The starting design is a nanobody that sits across a mostly helical surface of the chromosome replication initiation inhibitor protein.

Target sequence: MRAGFKKINTFLMVVETGSFEEAAKRLYITPSAVSLRLSSLENEVGEKLILRRRPCVPTAKGEIFYQYALALREVKLQLDNAFNSKAADDK

Starting design: EVQLVESGGGVVQPGRSLRLSCAASGFTLSSYSMHWVRQAPGKGLEWIGNILPFGITSYNPSLKSLVTISRDDSTNTLYLQMNSLRAEDTAIYYCARTSRYSRITGSYYFSYWGKGTLVTVSS

Residues are numbered sequentially along each chain, not by an antibody scheme. The binder's CDR1 and CDR2 loops lie along target Gln67, Tyr68, Ala71 and Glu74, while CDR3 reaches target Tyr66 and the helix bearing Glu16. All structures and binding outcomes here are computer predictions, not measurements.

## Design 1

Q: Binder Arg100 touches target Val15 and Tyr66. Binder Arg103 meets target Met13 and Thr17 and forms a salt bridge with Glu16, near Arg73. What does Arg100→Tyr + Arg103→Leu do?

A: Predicted binding is improved, and this becomes the parent sequence, the base for further edits. Tyr100 adds target Pro58, a plausible partner for an aromatic ring. Leu103 touches target Arg26 and keeps a backbone hydrogen bond to Glu16, but loses the salt bridge. Either edit could be responsible.

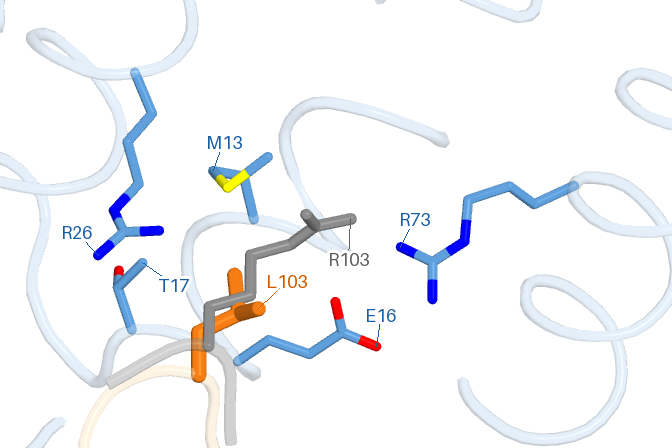
Arg103→Leu, old side chain gray and new orange, with target residues including Glu16 and Arg26 in blue. The close-ups each come from a single predicted structure, whose polar contacts are dashed; a bond that most other predictions lack is treated as absent in the text.

## Design 2

Q: In CDR1, Ser31 hydrogen-bonds to target Tyr68. How does Ser31→Tyr fare?

A: Computed binding goes down. Tyr31 still touches Tyr68, but the hydrogen bond is gone, which probably explains the drop.

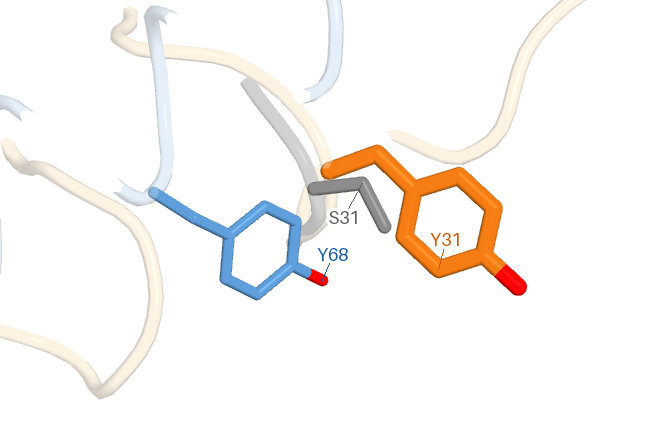
Ser31→Tyr beside target Tyr68.

## Design 3

Q: In CDR3, Thr98 makes a backbone hydrogen bond with target Gln67. What follows from Thr98→Ala?

A: The edit is predicted to boost binding greatly and is kept. Ala98 only grazes Gln67, while binder Ile56 gains target Val75. These contacts hardly explain the gain; perhaps a smaller side chain lets the loop settle.

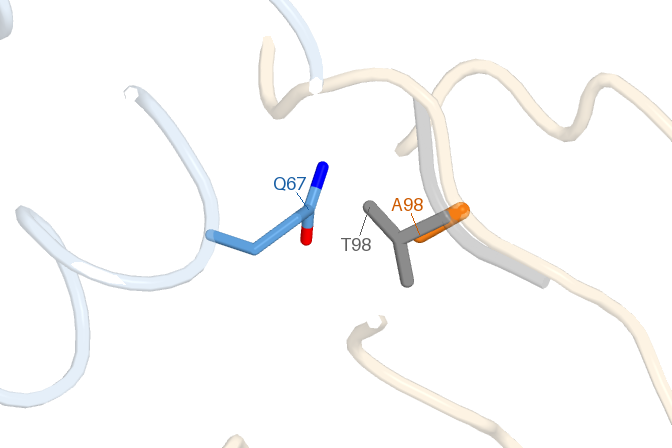
Thr98→Ala beside target Gln67.

## Design 4

Q: Binder Ser31 hydrogen-bonds to target Tyr68, and binder Leu103 rests against target Glu16. What about Ser31→Asp + Leu103→Arg?

A: This is expected to be a stronger binder, and both edits join the parent sequence. Asp31 preserves the hydrogen bond. Arg103 regains target Met13 and the Glu16 salt bridge, which may outweigh repulsion from target Arg26 and Arg73, though neither edit is tested alone.

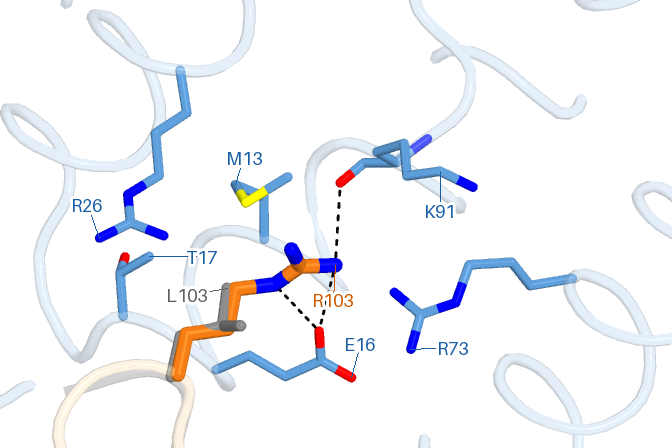
Leu103→Arg among target Met13, Glu16, Arg26 and Arg73.

## Design 5

Q: In CDR3, Ser99 hydrogen-bonds to target Glu63 and Gln67, and Arg103 pairs with target Glu16. What does Ser99→Pro + Arg103→Asp do?

A: Predicted binding is sharply reduced, and the binder cannot be placed reliably. Proline lacks both a hydroxyl and a backbone NH, and aspartate could repel Glu16, so either may be at fault.

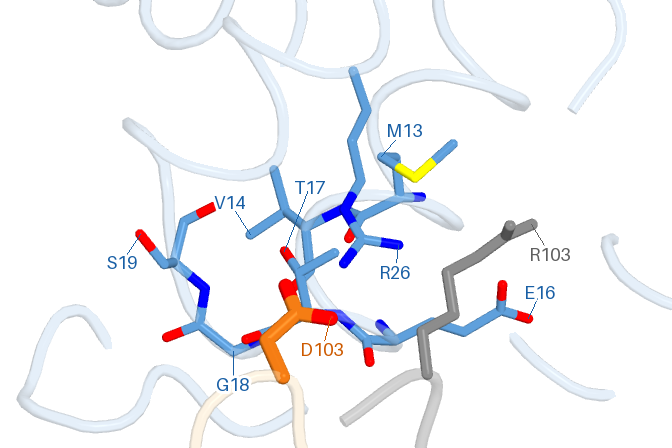
Arg103→Asp laid onto the earlier design's pose, near target Met13, Glu16 and Arg26.

## Design 6

Q: In CDR2, Ser58 has no lasting target contact. Does Ser58→Lys matter?

A: Predicted binding is essentially unchanged, so Ser58 stays. Lys58 forms a salt bridge with target Glu74, but the cost of shedding water and fixing a flexible side chain may cancel the attraction.

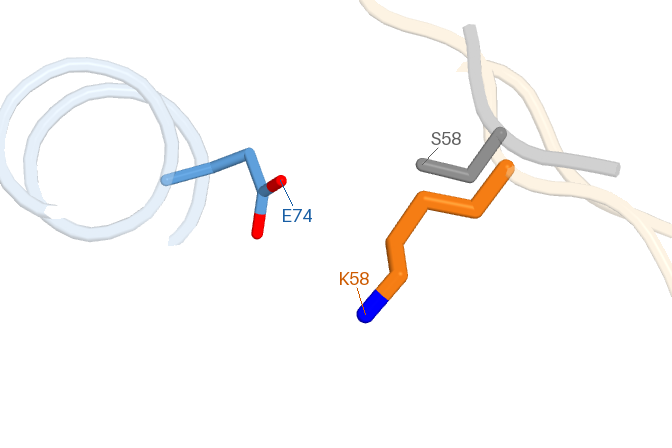
Ser58→Lys beside target Glu74.

## Design 7

Q: Binder Tyr100 lies against target Val15, Pro58 and Tyr66. How does Tyr100→Leu compare?

A: It is far inferior by the score. Leu100 loses Pro58, the salt bridge from binder Arg97 to target Glu63 disappears, and binder Tyr32 and Leu52 lose contacts too. A ring seems to fill this patch better.

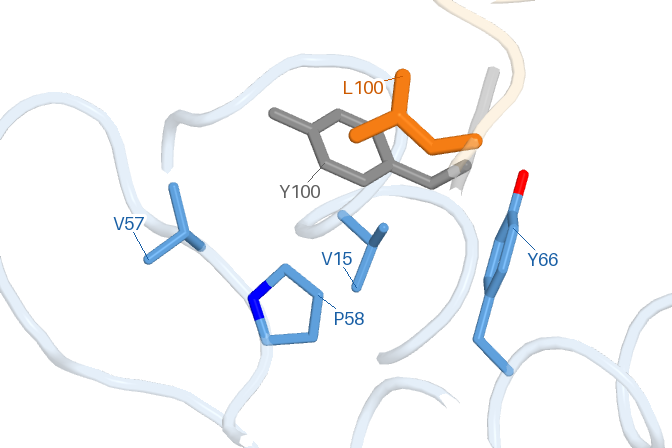
Tyr100→Leu with target Val15, Val57, Pro58 and Tyr66.

## Design 8

Q: Binder Tyr100 occupies that same patch, while binder Ser102 just brushes target Glu16. What comes of Tyr100→Trp + Ser102→Tyr?

A: Computed binding goes down steeply. Trp100 adds target Val57 and Glu63, and Tyr102 reaches target Thr17. However, binder Ile104 loses Thr17 and binder Tyr32 loses target Ile64. Either larger ring may displace its neighbors.

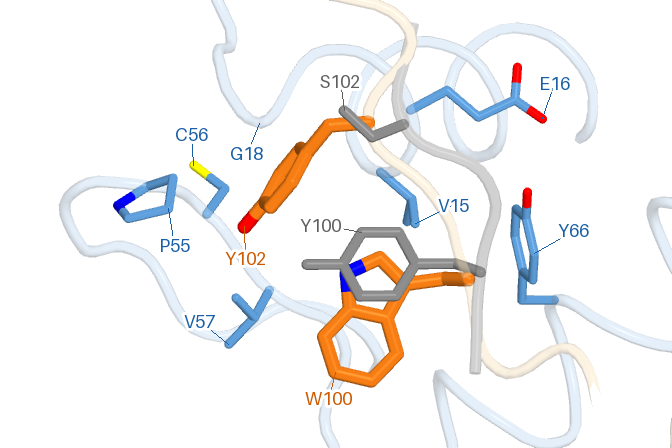
Tyr100→Trp + Ser102→Tyr near target Val15, Glu16, Val57 and Tyr66.

## Design 9

Q: Binder Ser99 hydrogen-bonds to target Glu63, and binder Ser102 skims target Glu16. How does Ser99→Asn + Ser102→Tyr do?

A: A much weaker binder is expected. Asn99 still touches Glu63 but loses that hydrogen bond, and binder Arg97 loses its salt bridge there. Tyr102 makes little contact. Disruption around Glu63 is a plausible cause, though Tyr102, shared with design 8, is also suspect.

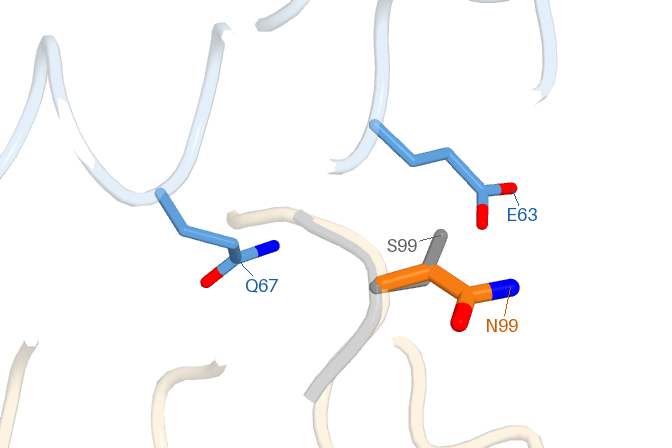
Ser99→Asn with target Glu63 and Gln67.

## Design 10

Q: Binder Arg103 touches target Met13 and pairs with Glu16. What happens with Arg103→Gly?

A: The edit is predicted to diminish binding. Only the backbone hydrogen bond to Glu16 survives, suggesting that arginine's side chain helps despite the positive charges nearby.

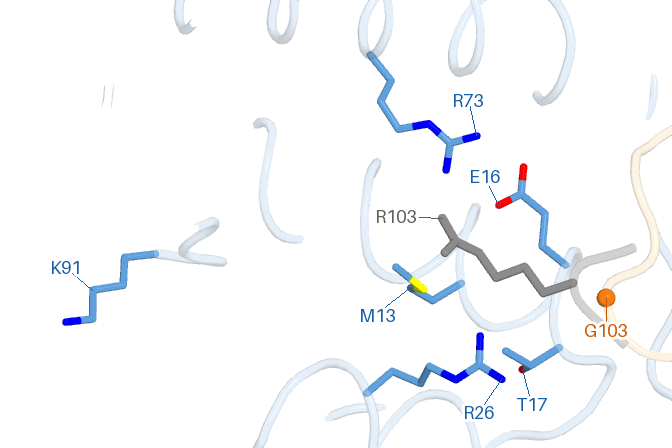
Arg103→Gly among target Met13, Glu16, Arg26 and Arg73.

## Design 11

Q: In CDR2, Leu52 meets target Leu70 and Ala71. Binder Tyr101 touches target Glu16 and has a backbone hydrogen bond with Tyr66. What about Leu52→Phe + Tyr101→Phe?

A: Predicted binding is greatly reduced. Phe101 keeps the old contacts and Phe52 adds target Glu74, but binder Ser33 and Ser99 lose hydrogen bonds to target Gln67 and Glu63, respectively. Bulk at 52 may shift the binder, although the missing hydroxyl at 101 could also matter.

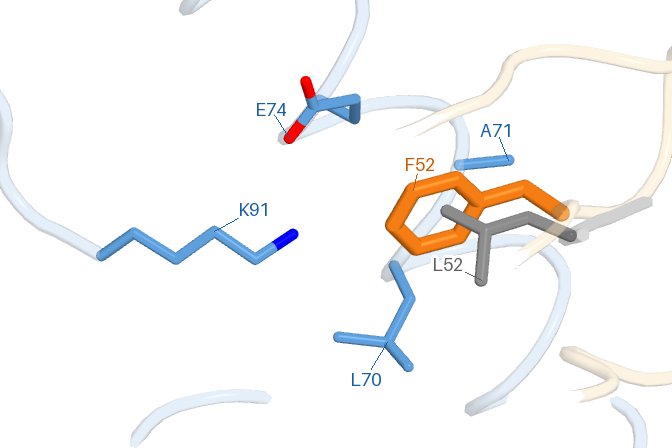
Leu52→Phe with target Leu70, Ala71 and Glu74.

## Design 12

Q: Binder Tyr100 contacts target Val15, Pro58 and Tyr66. What does Tyr100→Phe do?

A: Computed binding holds about level, and Tyr100 stays. Phe100 keeps the same partners, so the ring appears to matter more than the hydroxyl.

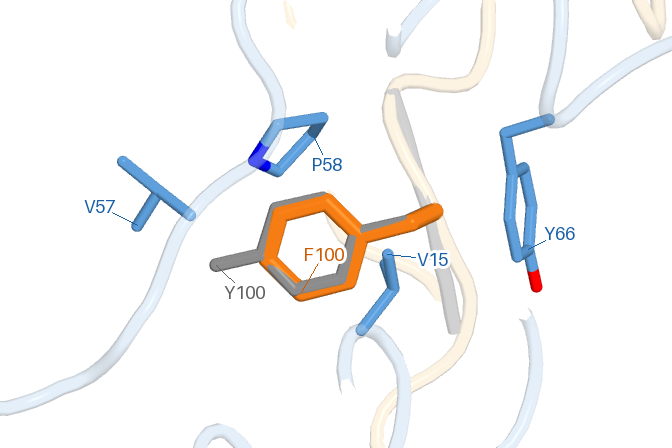
Tyr100→Phe with target Val15, Val57, Pro58 and Tyr66.

## Design 13

Q: In CDR2, Pro53 nestles against target Gln67 and Tyr68. How does Pro53→Tyr fare?

A: It is predicted to diminish binding severely. Tyr53 trades Gln67 for target Ala71, and binder Asp31, Tyr32 and Ser33 all lose interactions. Compact, rigid proline probably lets CDR1 stay close to the helix.

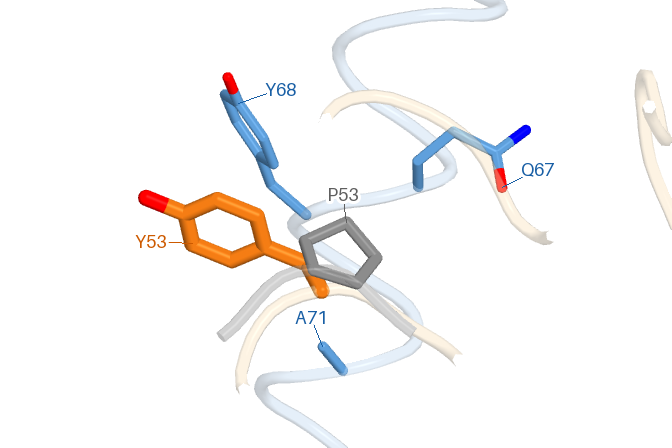
Pro53→Tyr with target Gln67, Tyr68 and Ala71.

## Design 14

Q: In CDR3, Tyr108 makes no consistent target contact. What follows from Tyr108→Trp?

A: Computed binding goes up, and Trp108 enters the parent sequence. The larger ring reaches target Leu70, likely burying more hydrophobic surface while leaving other contacts intact.

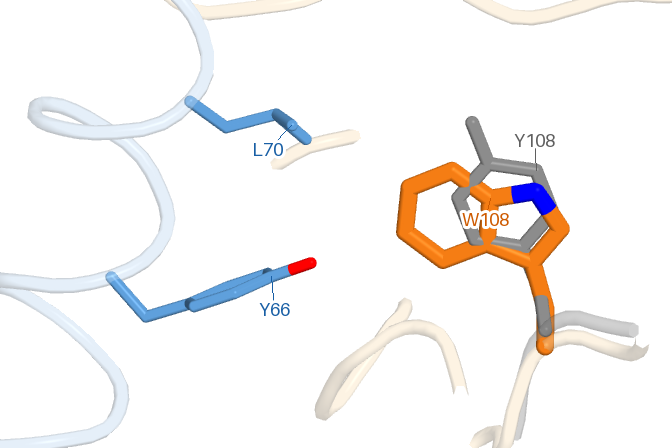
Tyr108→Trp with target Tyr66 and Leu70.

## Design 15

Q: Neither binder Ser58 nor Gly106, in CDR3, reliably touches the target. What does Ser58→Lys + Gly106→Ser do?

A: Predicted binding is about the same, and neither edit is kept. Lys58 pairs with target Glu74, again without evident benefit, while Ser106 finds no partner.

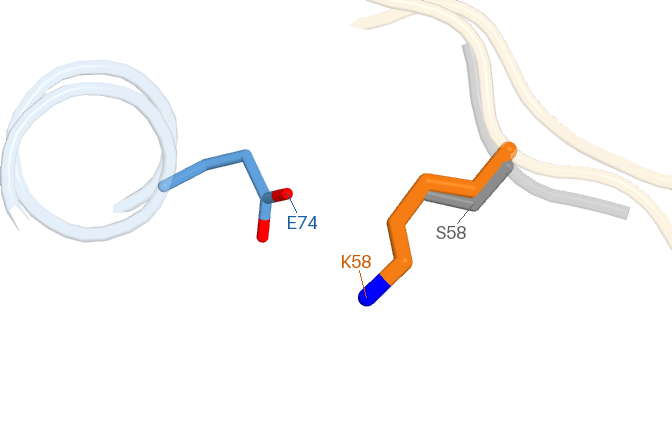
Ser58→Lys near target Glu74.

## Design 16

Q: Leu29, in CDR1, is off the interface, like binder Ser58. What about Leu29→Ile + Ser58→Lys?

A: By the score, this roughly ties with the parent sequence, which stands. The salt bridge to target Glu74 forms, and Ile29 stays out of contact, so the swap probably changes little.

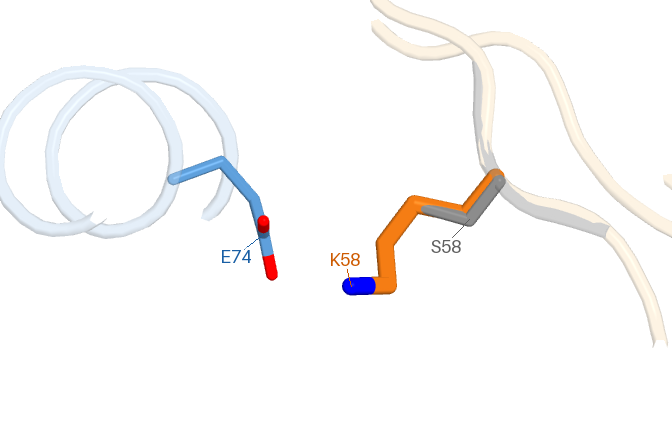
Ser58→Lys with target Glu74.

## Design 17

Q: Binder Ser58 lacks a target partner, while binder Ile104 touches target Thr17. How does Ser58→Lys + Ile104→Val compare?

A: Computed binding scarcely moves, and the edits are dropped. Lys58 bridges to target Glu74, and Val104 still reaches Thr17, which apparently accepts the shorter side chain.

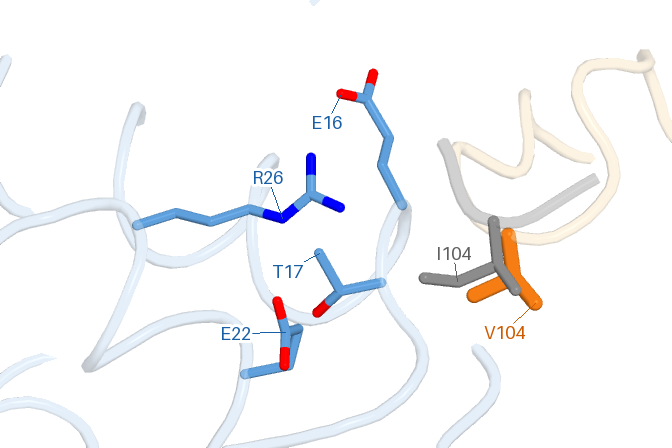
Ile104→Val near target Glu16, Thr17, Glu22 and Arg26.

## Design 18

Q: Binder Asp31 hydrogen-bonds to target Tyr68, and binder Leu52 meets target Leu70 and Ala71. What comes of Asp31→Leu + Leu52→Tyr?

A: This is expected to be a far weaker binder. Leu31 loses the hydrogen bond. Tyr52 adds target Glu74, but binder Tyr32 loses target Ile64 and binder Ser33 loses a hydrogen bond to target Gln67. The pattern echoes designs 2 and 11, so both edits may contribute.

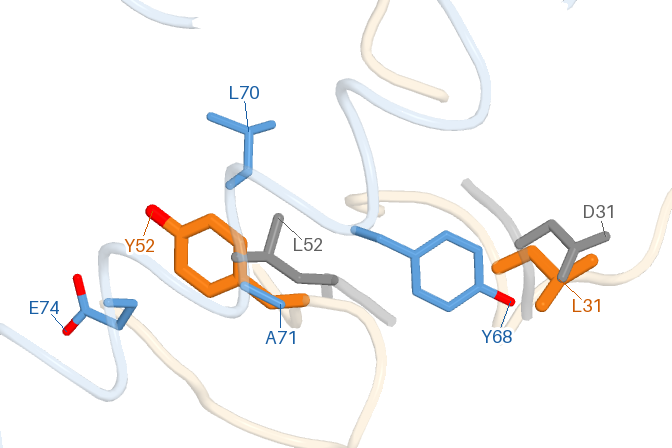
Asp31→Leu + Leu52→Tyr with target Tyr68, Leu70, Ala71 and Glu74.

## Design 19

Q: In CDR2, Gly55 and Ser58 have no regular target partners. Does Gly55→Asp + Ser58→Lys make a difference?

A: Predicted binding is effectively unchanged, so the parent sequence remains. Asp55 stays clear of the target, and the Lys58 salt bridge to target Glu74 again seems to add little.

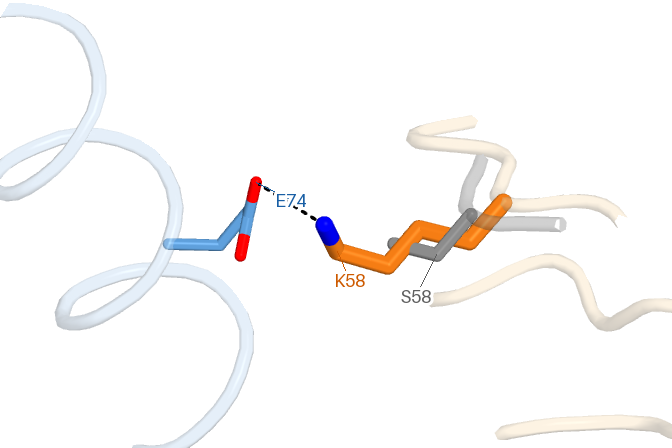
Ser58→Lys next to target Glu74.

## What the target wants

The best design comes from design 14 and carries Ser31→Asp + Thr98→Ala + Arg100→Tyr + Tyr108→Trp. It is far superior to the start by the score, and its interface is predicted with confidence.

Final sequence: EVQLVESGGGVVQPGRSLRLSCAASGFTLSDYSMHWVRQAPGKGLEWIGNILPFGITSYNPSLKSLVTISRDDSTNTLYLQMNSLRAEDTAIYYCARASYYSRITGSWYFSYWGKGTLVTVSS

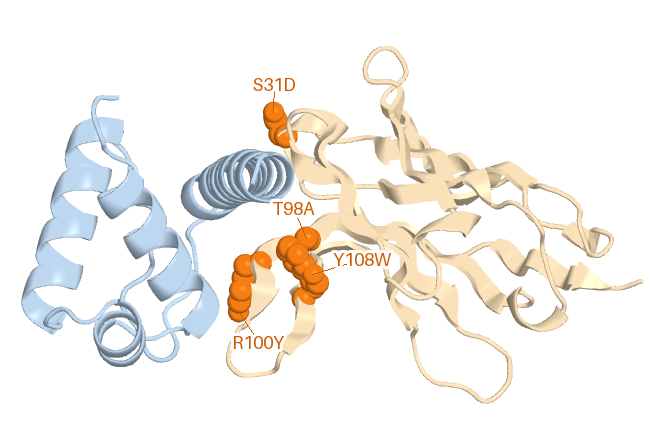
The final complex, target pale blue and binder pale orange, with side chains that differ from the start as orange spheres.

In CDR3, the predictions favor small alanine at 98, tyrosine or phenylalanine at 100 against target Val15, Pro58 and Tyr66, arginine at 103 facing target Glu16, and tryptophan at 108 over target Leu70. They also favor preserving the polar links: binder Arg97 and Ser99 to target Glu63, binder Ser33 to target Gln67, and a short hydrogen-bonding side chain at binder position 31 to target Tyr68. In CDR2, Leu52 and Pro53 appear well sized for the helix.

The predictions argue against leucine at binder position 100, glycine at 103 and tyrosine at 31 or 53. On the weaker evidence of paired edits, they also disfavor aromatic rings at 52 or 102, tryptophan at 100, leucine at 31, aspartate at 103 and replacing Ser99. A new contact is not enough by itself: a salt bridge to target Glu74 brings no clear predicted gain, and added bulk fares poorly when existing contacts are lost.